# Substitutions in a nanobody against a PaaI family thioesterase

The target is a PaaI family thioesterase from Sphingomonadaceae.

Target sequence: MIRLPPYGEALGIEPIRDEHSRLVLKLPFGNHVSGRPGFLHGGAIAGLLEIAGIMSLYDQLGEDDRPQVKPITVTTDFMRNGFPKMTYAAGIITRSGRRMANVESFAWQDDESKPIAASRMNLLLVRK

Starting nanobody, numbered sequentially along the chain: QVQLQESGGGLVQPGGSLRLSCAASGSDISRFPMGWYRQDPGKGRELVALIKRLNSTEYAGSVKGRFTISRDNAKNTVYLEMSSLKPEDTAVYYCNATRYFRPADVLEFWGQGTQVTVSS

Modelled complex:
Amino acid sequence: MIRLPPYGEALGIEPIRDEHSRLVLKLPFGNHVSGRPGFLHGGAIAGLLEIAGIMSLYDQLGEDDRPQVKPITVTTDFMRNGFPKMTYAAGIITRSGRRMANVESFAWQDDESKPIAASRMNLLLVRK
Amino acid sequence: QVQLQESGGGLVQPGGSLRLSCAASGSDISRFPMGWYRQDPGKGRELVALIKRLNSTEYAGSVKGRFTISRDNAKNTVYLEMSSLKPEDTAVYYCNATRYFRPADVLEFWGQGTQVTVSS
């Protein structure tokens, strides 16, 4: 069972499944994620993207394989403004080894083919 | 370009067991989440079991504890072990491979289906 981190709860993130059982995170708009008037806060977008990437990795791992995930690098590109509406994000695992994972995440509002932002992550996987 | 071929369906009595197989060609199944879906006439396909790229599994509530999904990457084959079969498990079972590679860019492949009939 994959649970939101406390920061994801604070952002109001809701995990859902799409028609292909892919994990998708929804971020409802509200004052707590507002940036400049009429815009979604870039920090909220970045937080959504990081959580989406990490949760997507956990969603692919078996229930008996729950490493501690430590971000080493997170790079976020802001491509389009976010507006005061629902935002979605999903992760794509590009590589996963025993000790490291490379994950991308994408956020969109109206059109998934035109993301508002994207992140690339190198994640350390600590297994006991 | 990925081709999926199911086998192992048939007629079985309630309480019986079947093993479905899905042989893949054209790509390694290790690159895809692999799943079994089933469909009653006139309804949409419902997820039965899913095994993800890193071995997470998911089951419909109605089959938990009775069905087990597995894969053998060396044989490029996915299995569904079905036990304690019930008449309501009667359906056409489809093998599926679905993966997102980019935003909004999904590759989706389906087999032709194999009939499972549970009847006395």
């Amino acid at each position: 069972m994959i649970r939101l981190p406390p920061y994801g709860e604070a952002l109001g993130i809701e995990p859902i499944r799409d028609e292909h059982s892919r994990l998708v995170l929804k971020l409802p708009f509200g004052n707590h994620v507002s940036g400049r008037p009429g815009f979604l806060h870039g920090g909220a977008i970045a937080g959504l993207l990081e959580i989406a990437g990490i949760m997507s990795l956990y969603d692919q791992l078996g229930e008996d394989d729950r490493p501690q995930v430590k971000p080493i690098t997170v790079t976020t590109d802001f491509m389009r403004n976010g507006f005061p509406k629902m935002t979605y994000a999903a992760g794509i695992i590009t590589r996963s080894g025993r000790r490291m994972a490379n994950v991308e995440s994408f956020a969109w509002q109206d059109d998934e083919s035109k993301p508002i932002a994207a992140s690339r992550m190198n994640l350390l996987l600590v297994r006991k | 370009q990925v081709q999926l071929q199911e086998s192992g369906g048939g007629l079985v009595q309630p309480g019986g067991s079947l093993r479905l197989s899905c042989a893949a060609s054209g790509s390694d199944i290790s690159r895809f989440p692999m799943g079994w879906y089933r469909q009653d006439p006139g309804k949409g396909r419902e997820l039965v079991a899913l095994i993800k790229r890193l071995n997470s599994t998911e089951y419909a509530g109605s089959v938990k504890g009775r069905f087990t999904i597995s894969r053998d990457n060396a044989k490029n084959t996915v299995y569904l072990e079905m036990s304690s079969l019930k008449p309501e498990d009667t359906a056409v079972y489809y093998c599926n491979a679905t993966r997102y590679f980019r935003p909004a860019d999904v590759l989706e492949f389906w087999g032709q289906g194999t009939q499972v009939t549970v009847s006395s």

All structures and binding effects described here are computed predictions, not measurements.

## Trial 1: K52R

Lys52, in the binder's CDR2, forms a salt bridge with target Asp59 and rests against Gln60, close to the like charge of Arg17. Introduced into this binder, K52R is a large improvement in predicted binding. Arginine keeps those contacts and adds hydrogen bonds to the side chain and backbone of target Ser21. Its broad guanidinium group probably lets it serve Asp59 and Ser21 at once. This variant becomes the incumbent.

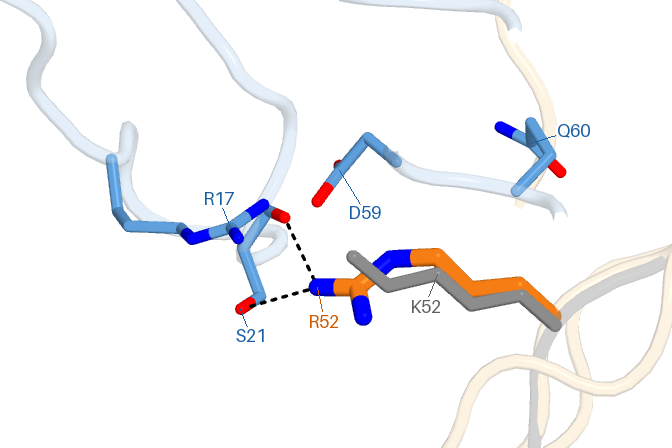
K52R with target Arg17, Ser21, Asp59 and Gln60, showing the old side chain in gray, the new one in orange and the target residues in blue. Throughout, dashed lines are the polar contacts of just the one model drawn; only those that persist from model to model count as bonds in the text.

## Trial 2: S56K and Y100E

Binder Ser56 hydrogen-bonds to the backbone of target Asp59 and Gln60, while Tyr100, in CDR3, bonds to target Asp18 and lies against His20 and Arg22. Per the model, binding after S56K and Y100E falls far below the incumbent's. No reliable pose emerges. Glutamate may be repelled by target Asp18, but the two effects cannot be separated.

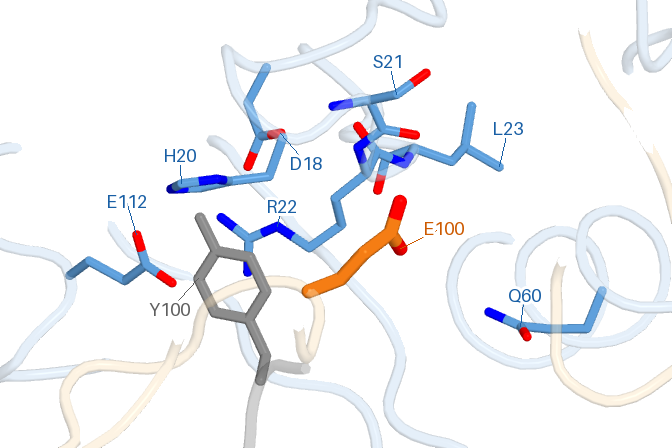
Y100E laid onto the earlier design's pose, near target Asp18, His20 and Arg22.

## Trial 3: R53Y and L54S

Binder Arg53 hydrogen-bonds to target Gln60 and the backbone of Ile93, and its neighbour Leu54 nestles against target Gln60, Leu61 and Ser96. The model says R53Y with L54S greatly weakens the interface. The binder's placement becomes uncertain. Losing arginine's reach, leucine's hydrophobic packing or both could be responsible.

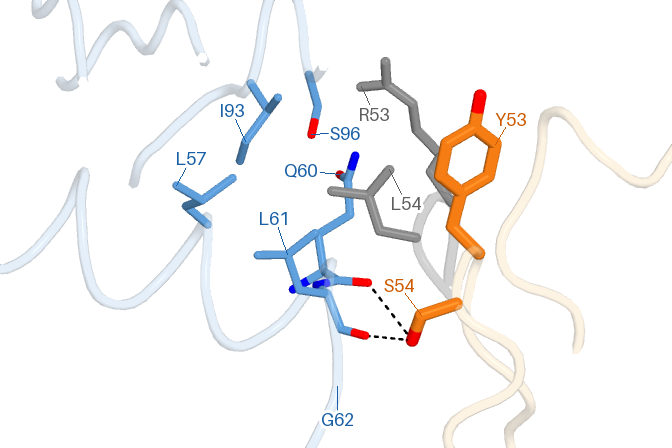
R53Y and L54S with target Leu57, Gln60, Leu61, Gly62, Ile93 and Ser96.

## Trial 4: Y100Q

Binder Tyr100, the partner of target Asp18, His20 and Arg22, now changes alone. It would seem that Y100Q leaves predicted affinity much lower. There is no dependable pose to inspect, but glutamine can still hydrogen-bond, which suggests that the ring's flat surface and reach are what matter.

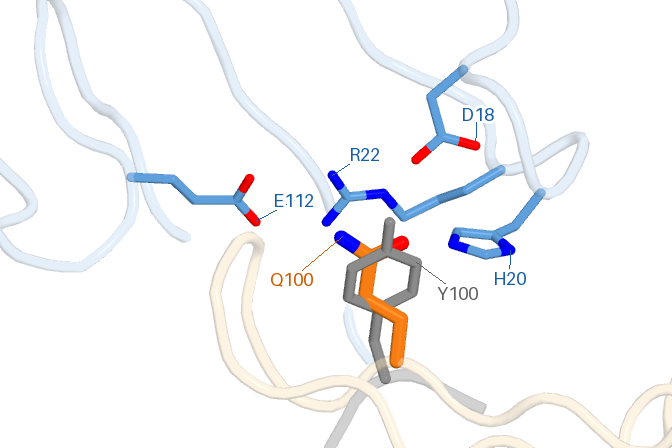
Y100Q laid onto the earlier design's pose, with target Asp18, His20, Arg22 and Glu112.

## Trial 5: S56V and A104V

Binder Ser56 sits against target Gln60, and Ala104 in CDR3 touches target Glu112 and Ser113, bonding to Glu112 through its own backbone. Modelled with the target, the double valine variant appears a far weaker binder. Its pose is unresolved. Branched side chains may crowd either site, and binder position 56 also loses its hydroxyl.

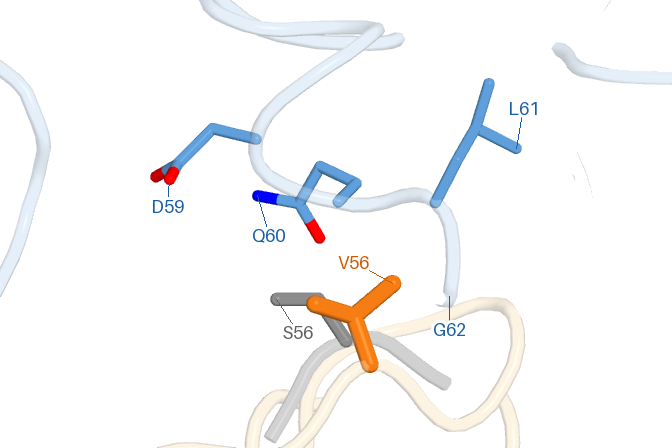
S56V laid onto the earlier design's pose, beside target Asp59, Gln60, Leu61 and Gly62.

## Trial 6: A104H

Binder Ala104 offers only a methyl side chain to the target loop at Glu112 and Ser113. If the binder undergoes A104H, the complex is expected to form much less readily. Histidine still touches both residues, but the backbone hydrogen bond to Glu112 is gone. The larger side chain probably pushes the two loops out of bonding position.

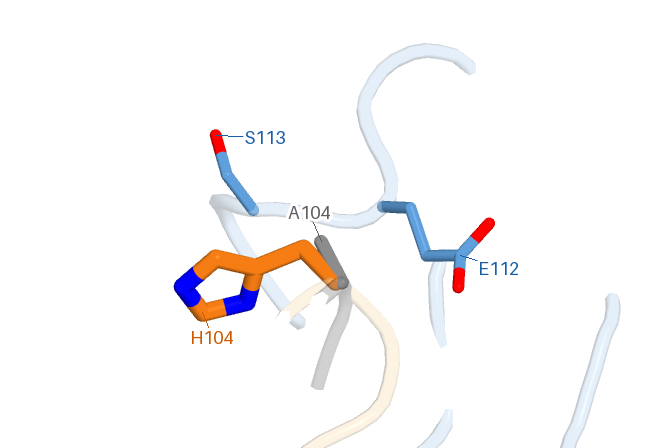
A104H with target Glu112 and Ser113.

## Trial 7: N55G and E58Q

Binder Asn55 makes a main-chain hydrogen bond with target Gln60, and binder Glu58 bonds to target Ser21. Together, N55G and E58Q are a roughly neutral change for predicted binding, so the incumbent stays. Gly55 keeps the main-chain bond, which needs no side chain. Gln58 only grazes target Arg17 and Ser21, and binder Arg52 loses its bond to the Ser21 side chain. Those lost bonds seem either dispensable or offset by something the contacts do not reveal.

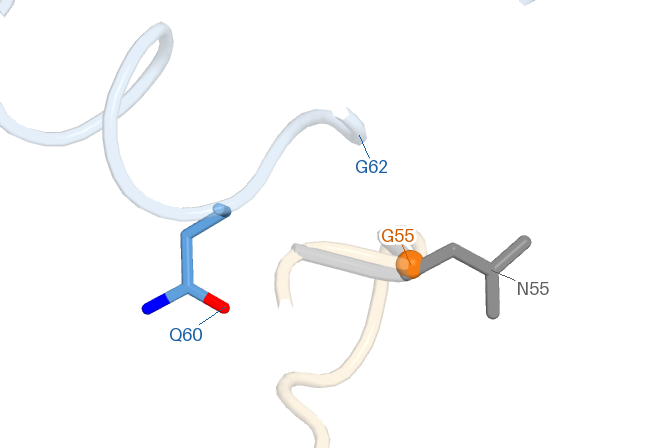
N55G with target Gln60 and Gly62.

## Trial 8: R52Q

Binder Arg52 spans target Ser21, Asp59 and Gln60. In the model, binding after R52Q moves sharply downward from the incumbent. Glutamine retains only the packing against Gln60, while binder Glu58 trades its bond to target Ser21 for a salt bridge with Arg17. That new pairing apparently cannot replace a long cation reaching target Asp59.

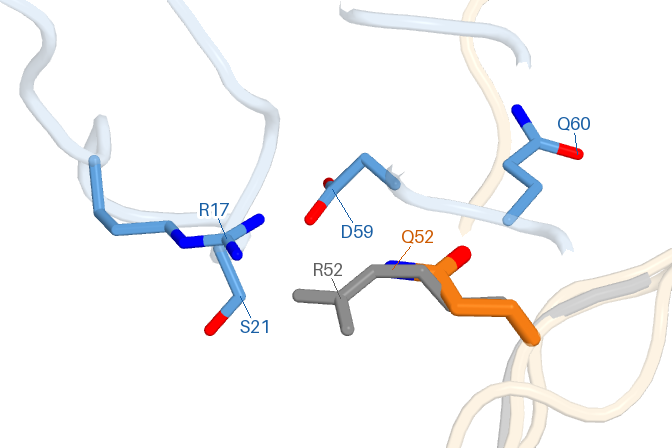
R52Q with target Arg17, Ser21, Asp59 and Gln60.

## Trial 9: Y100Q and P103T

Binder Tyr100 engages target Asp18, His20 and Arg22, while binder Pro103 rests on target Phe106, Glu112 and Pro115. The model finds that Y100Q with P103T severely weakens the interface, and it offers no trustworthy pose. Y100Q alone already carries a large penalty, so this says little about the proline.

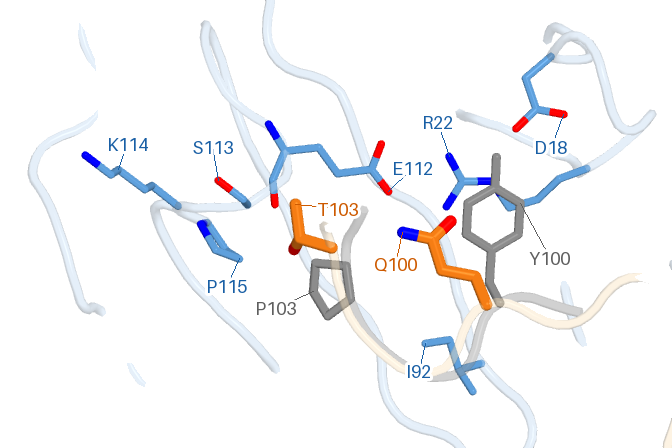
Y100Q and P103T laid onto the earlier design's pose, near target Asp18, Arg22, Glu112 and Pro115.

## Trial 10: S56L and A104W

Binder Ser56 lies by target Asp59 and Gln60, and binder Ala104 by target Glu112 and Ser113. S56L with A104W would seem to leave computed affinity far lower. The complex has no well-defined arrangement. Crowding by tryptophan would fit the A104H result, though leucine's inability to replace the serine hydroxyl may also count.

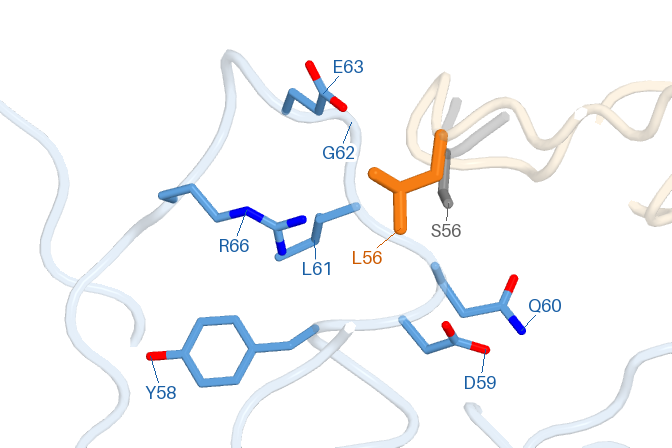
S56L laid onto the earlier design's pose, near target Asp59, Gln60, Gly62 and Arg66.

## Trial 11: R99E and Y100G

Binder Arg99 only brushes target Ile93, whereas its neighbour Tyr100 lies against target His20 and Arg22. The R99E and Y100G variant, modelled in complex, looks a much weaker binder. It cannot be placed with confidence. Removing the tyrosine ring could suffice, as Y100Q suggests, leaving the effect of the charge reversal unknown.

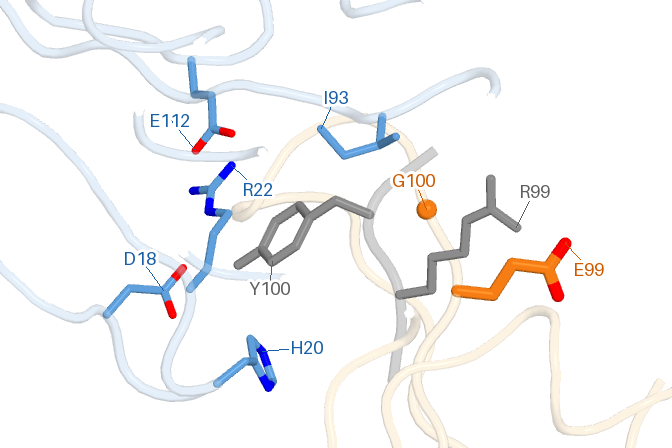
R99E and Y100G laid onto the earlier design's pose, with target Asp18, His20, Arg22, Ile93 and Glu112.

## Trial 12: R52Y and R99M

Binder Arg52 pairs with target Asp59 and bonds to Ser21, while binder Arg99 has only its glancing contact with target Ile93. With R52Y and R99M, the complex is predicted to form far less readily. No convincing pose results. Tyrosine, like glutamine, cannot supply the salt bridge, a plausible cause, although the methionine is not tested alone.

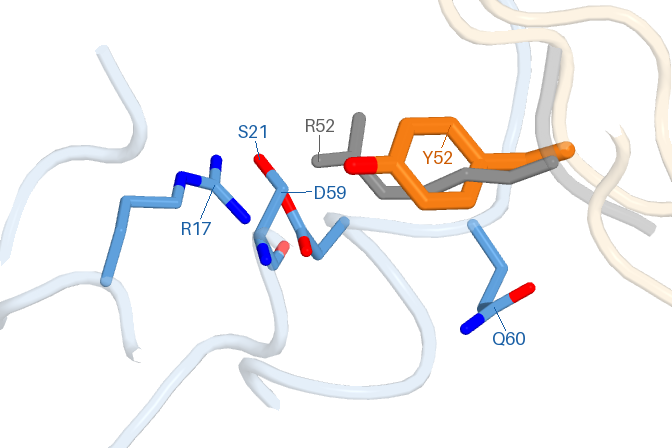
R52Y laid onto the earlier design's pose, with target Arg17, Ser21, Asp59 and Gln60.

## Trial 13: L50Y

Leu50, in CDR2, scarcely reaches target Ser21. Introduced into the incumbent, L50Y is a major setback for predicted binding. Yet tyrosine packs against target Ser21 and hydrogen-bonds to the backbone of His20. The contacts do not explain the loss, a reminder that added interactions need not improve a design.

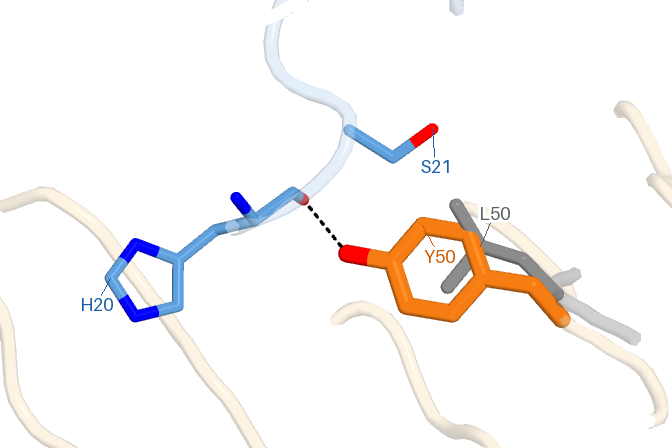
L50Y with target His20 and Ser21.

## Trial 14: P33Q and E108D

Pro33, in CDR1, has no persistent target contact, and Glu108, in CDR3, just skims target His20. Per the model, binding after P33Q and E108D moves far above the incumbent's. Gln33 hydrogen-bonds to the backbone of target His20, and Asp108 to its side chain. Glutamine supplies a polar group that proline lacks, and the shorter acid may place its carboxylate better. Together they plausibly secure this target loop, though neither can be credited alone. Both join K52R in the new incumbent.

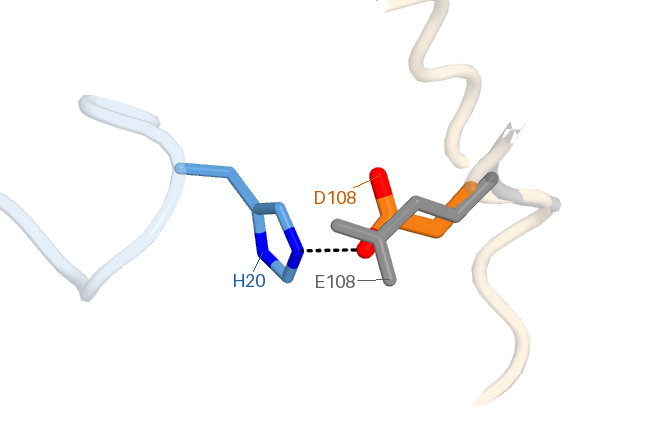
E108D with target His20.

## Trial 15: S56Y and E58Q

Binder Ser56 bonds to the target backbone at Asp59 and Gln60, and binder Glu58 to target Ser21. The model says S56Y with E58Q greatly weakens the interface, and the incumbent stands. The pose is too uncertain to read. E58Q is tolerated alongside N55G in trial 7, so suspicion falls on the bulky tyrosine, without proof.

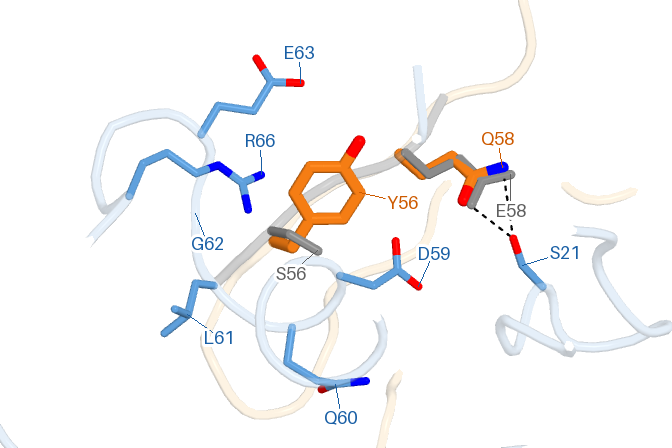
S56Y and E58Q with target residues including Ser21, Asp59, Gln60 and Arg66.

## The final design and what the target wants

The best design carries P33Q, K52R and E108D, and is predicted to bind far better than the starting nanobody, with a confidently modelled interface.

Final sequence: QVQLQESGGGLVQPGGSLRLSCAASGSDISRFQMGWYRQDPGKGRELVALIRRLNSTEYAGSVKGRFTISRDNAKNTVYLEMSSLKPEDTAVYYCNATRYFRPADVLDFWGQGTQVTVSS

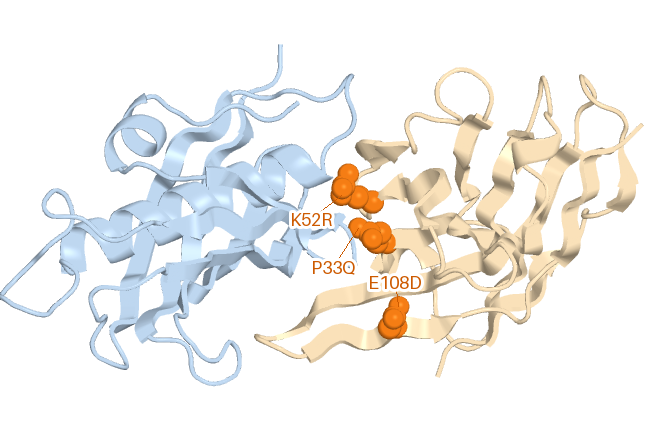
The final complex, with the target in pale blue, the binder in pale orange and the side chains changed by P33Q, K52R and E108D as orange spheres.

The predictions favor a binder that holds both the target loop around His20 and the helix end at Asp59 and Gln60. Arginine at binder position 52 links these regions, outperforming lysine and glutamine. Target His20 suits polar partners, here the binder pair Gln33 and Asp108, with binder Thr98 and Val106 packing alongside. Tyrosine is favored at binder position 100, where it finally bonds to target Asp18 and His20 and lies against Arg22. At binder position 104, a small alanine allows the backbone bond to target Glu112.

Binder Arg53, Leu54 and Ser56 meet the target around Gln60, and binder Pro103 covers target Phe106 and Pro115. They are sensible to keep, though the evidence comes only from paired substitutions. Binder positions 55 and 58 tolerate at least the glycine and glutamine pair.

The predictions argue against removing the binder's positive charge at 52 or its tyrosine at 100, and against added bulk at 50, 104 and probably 56.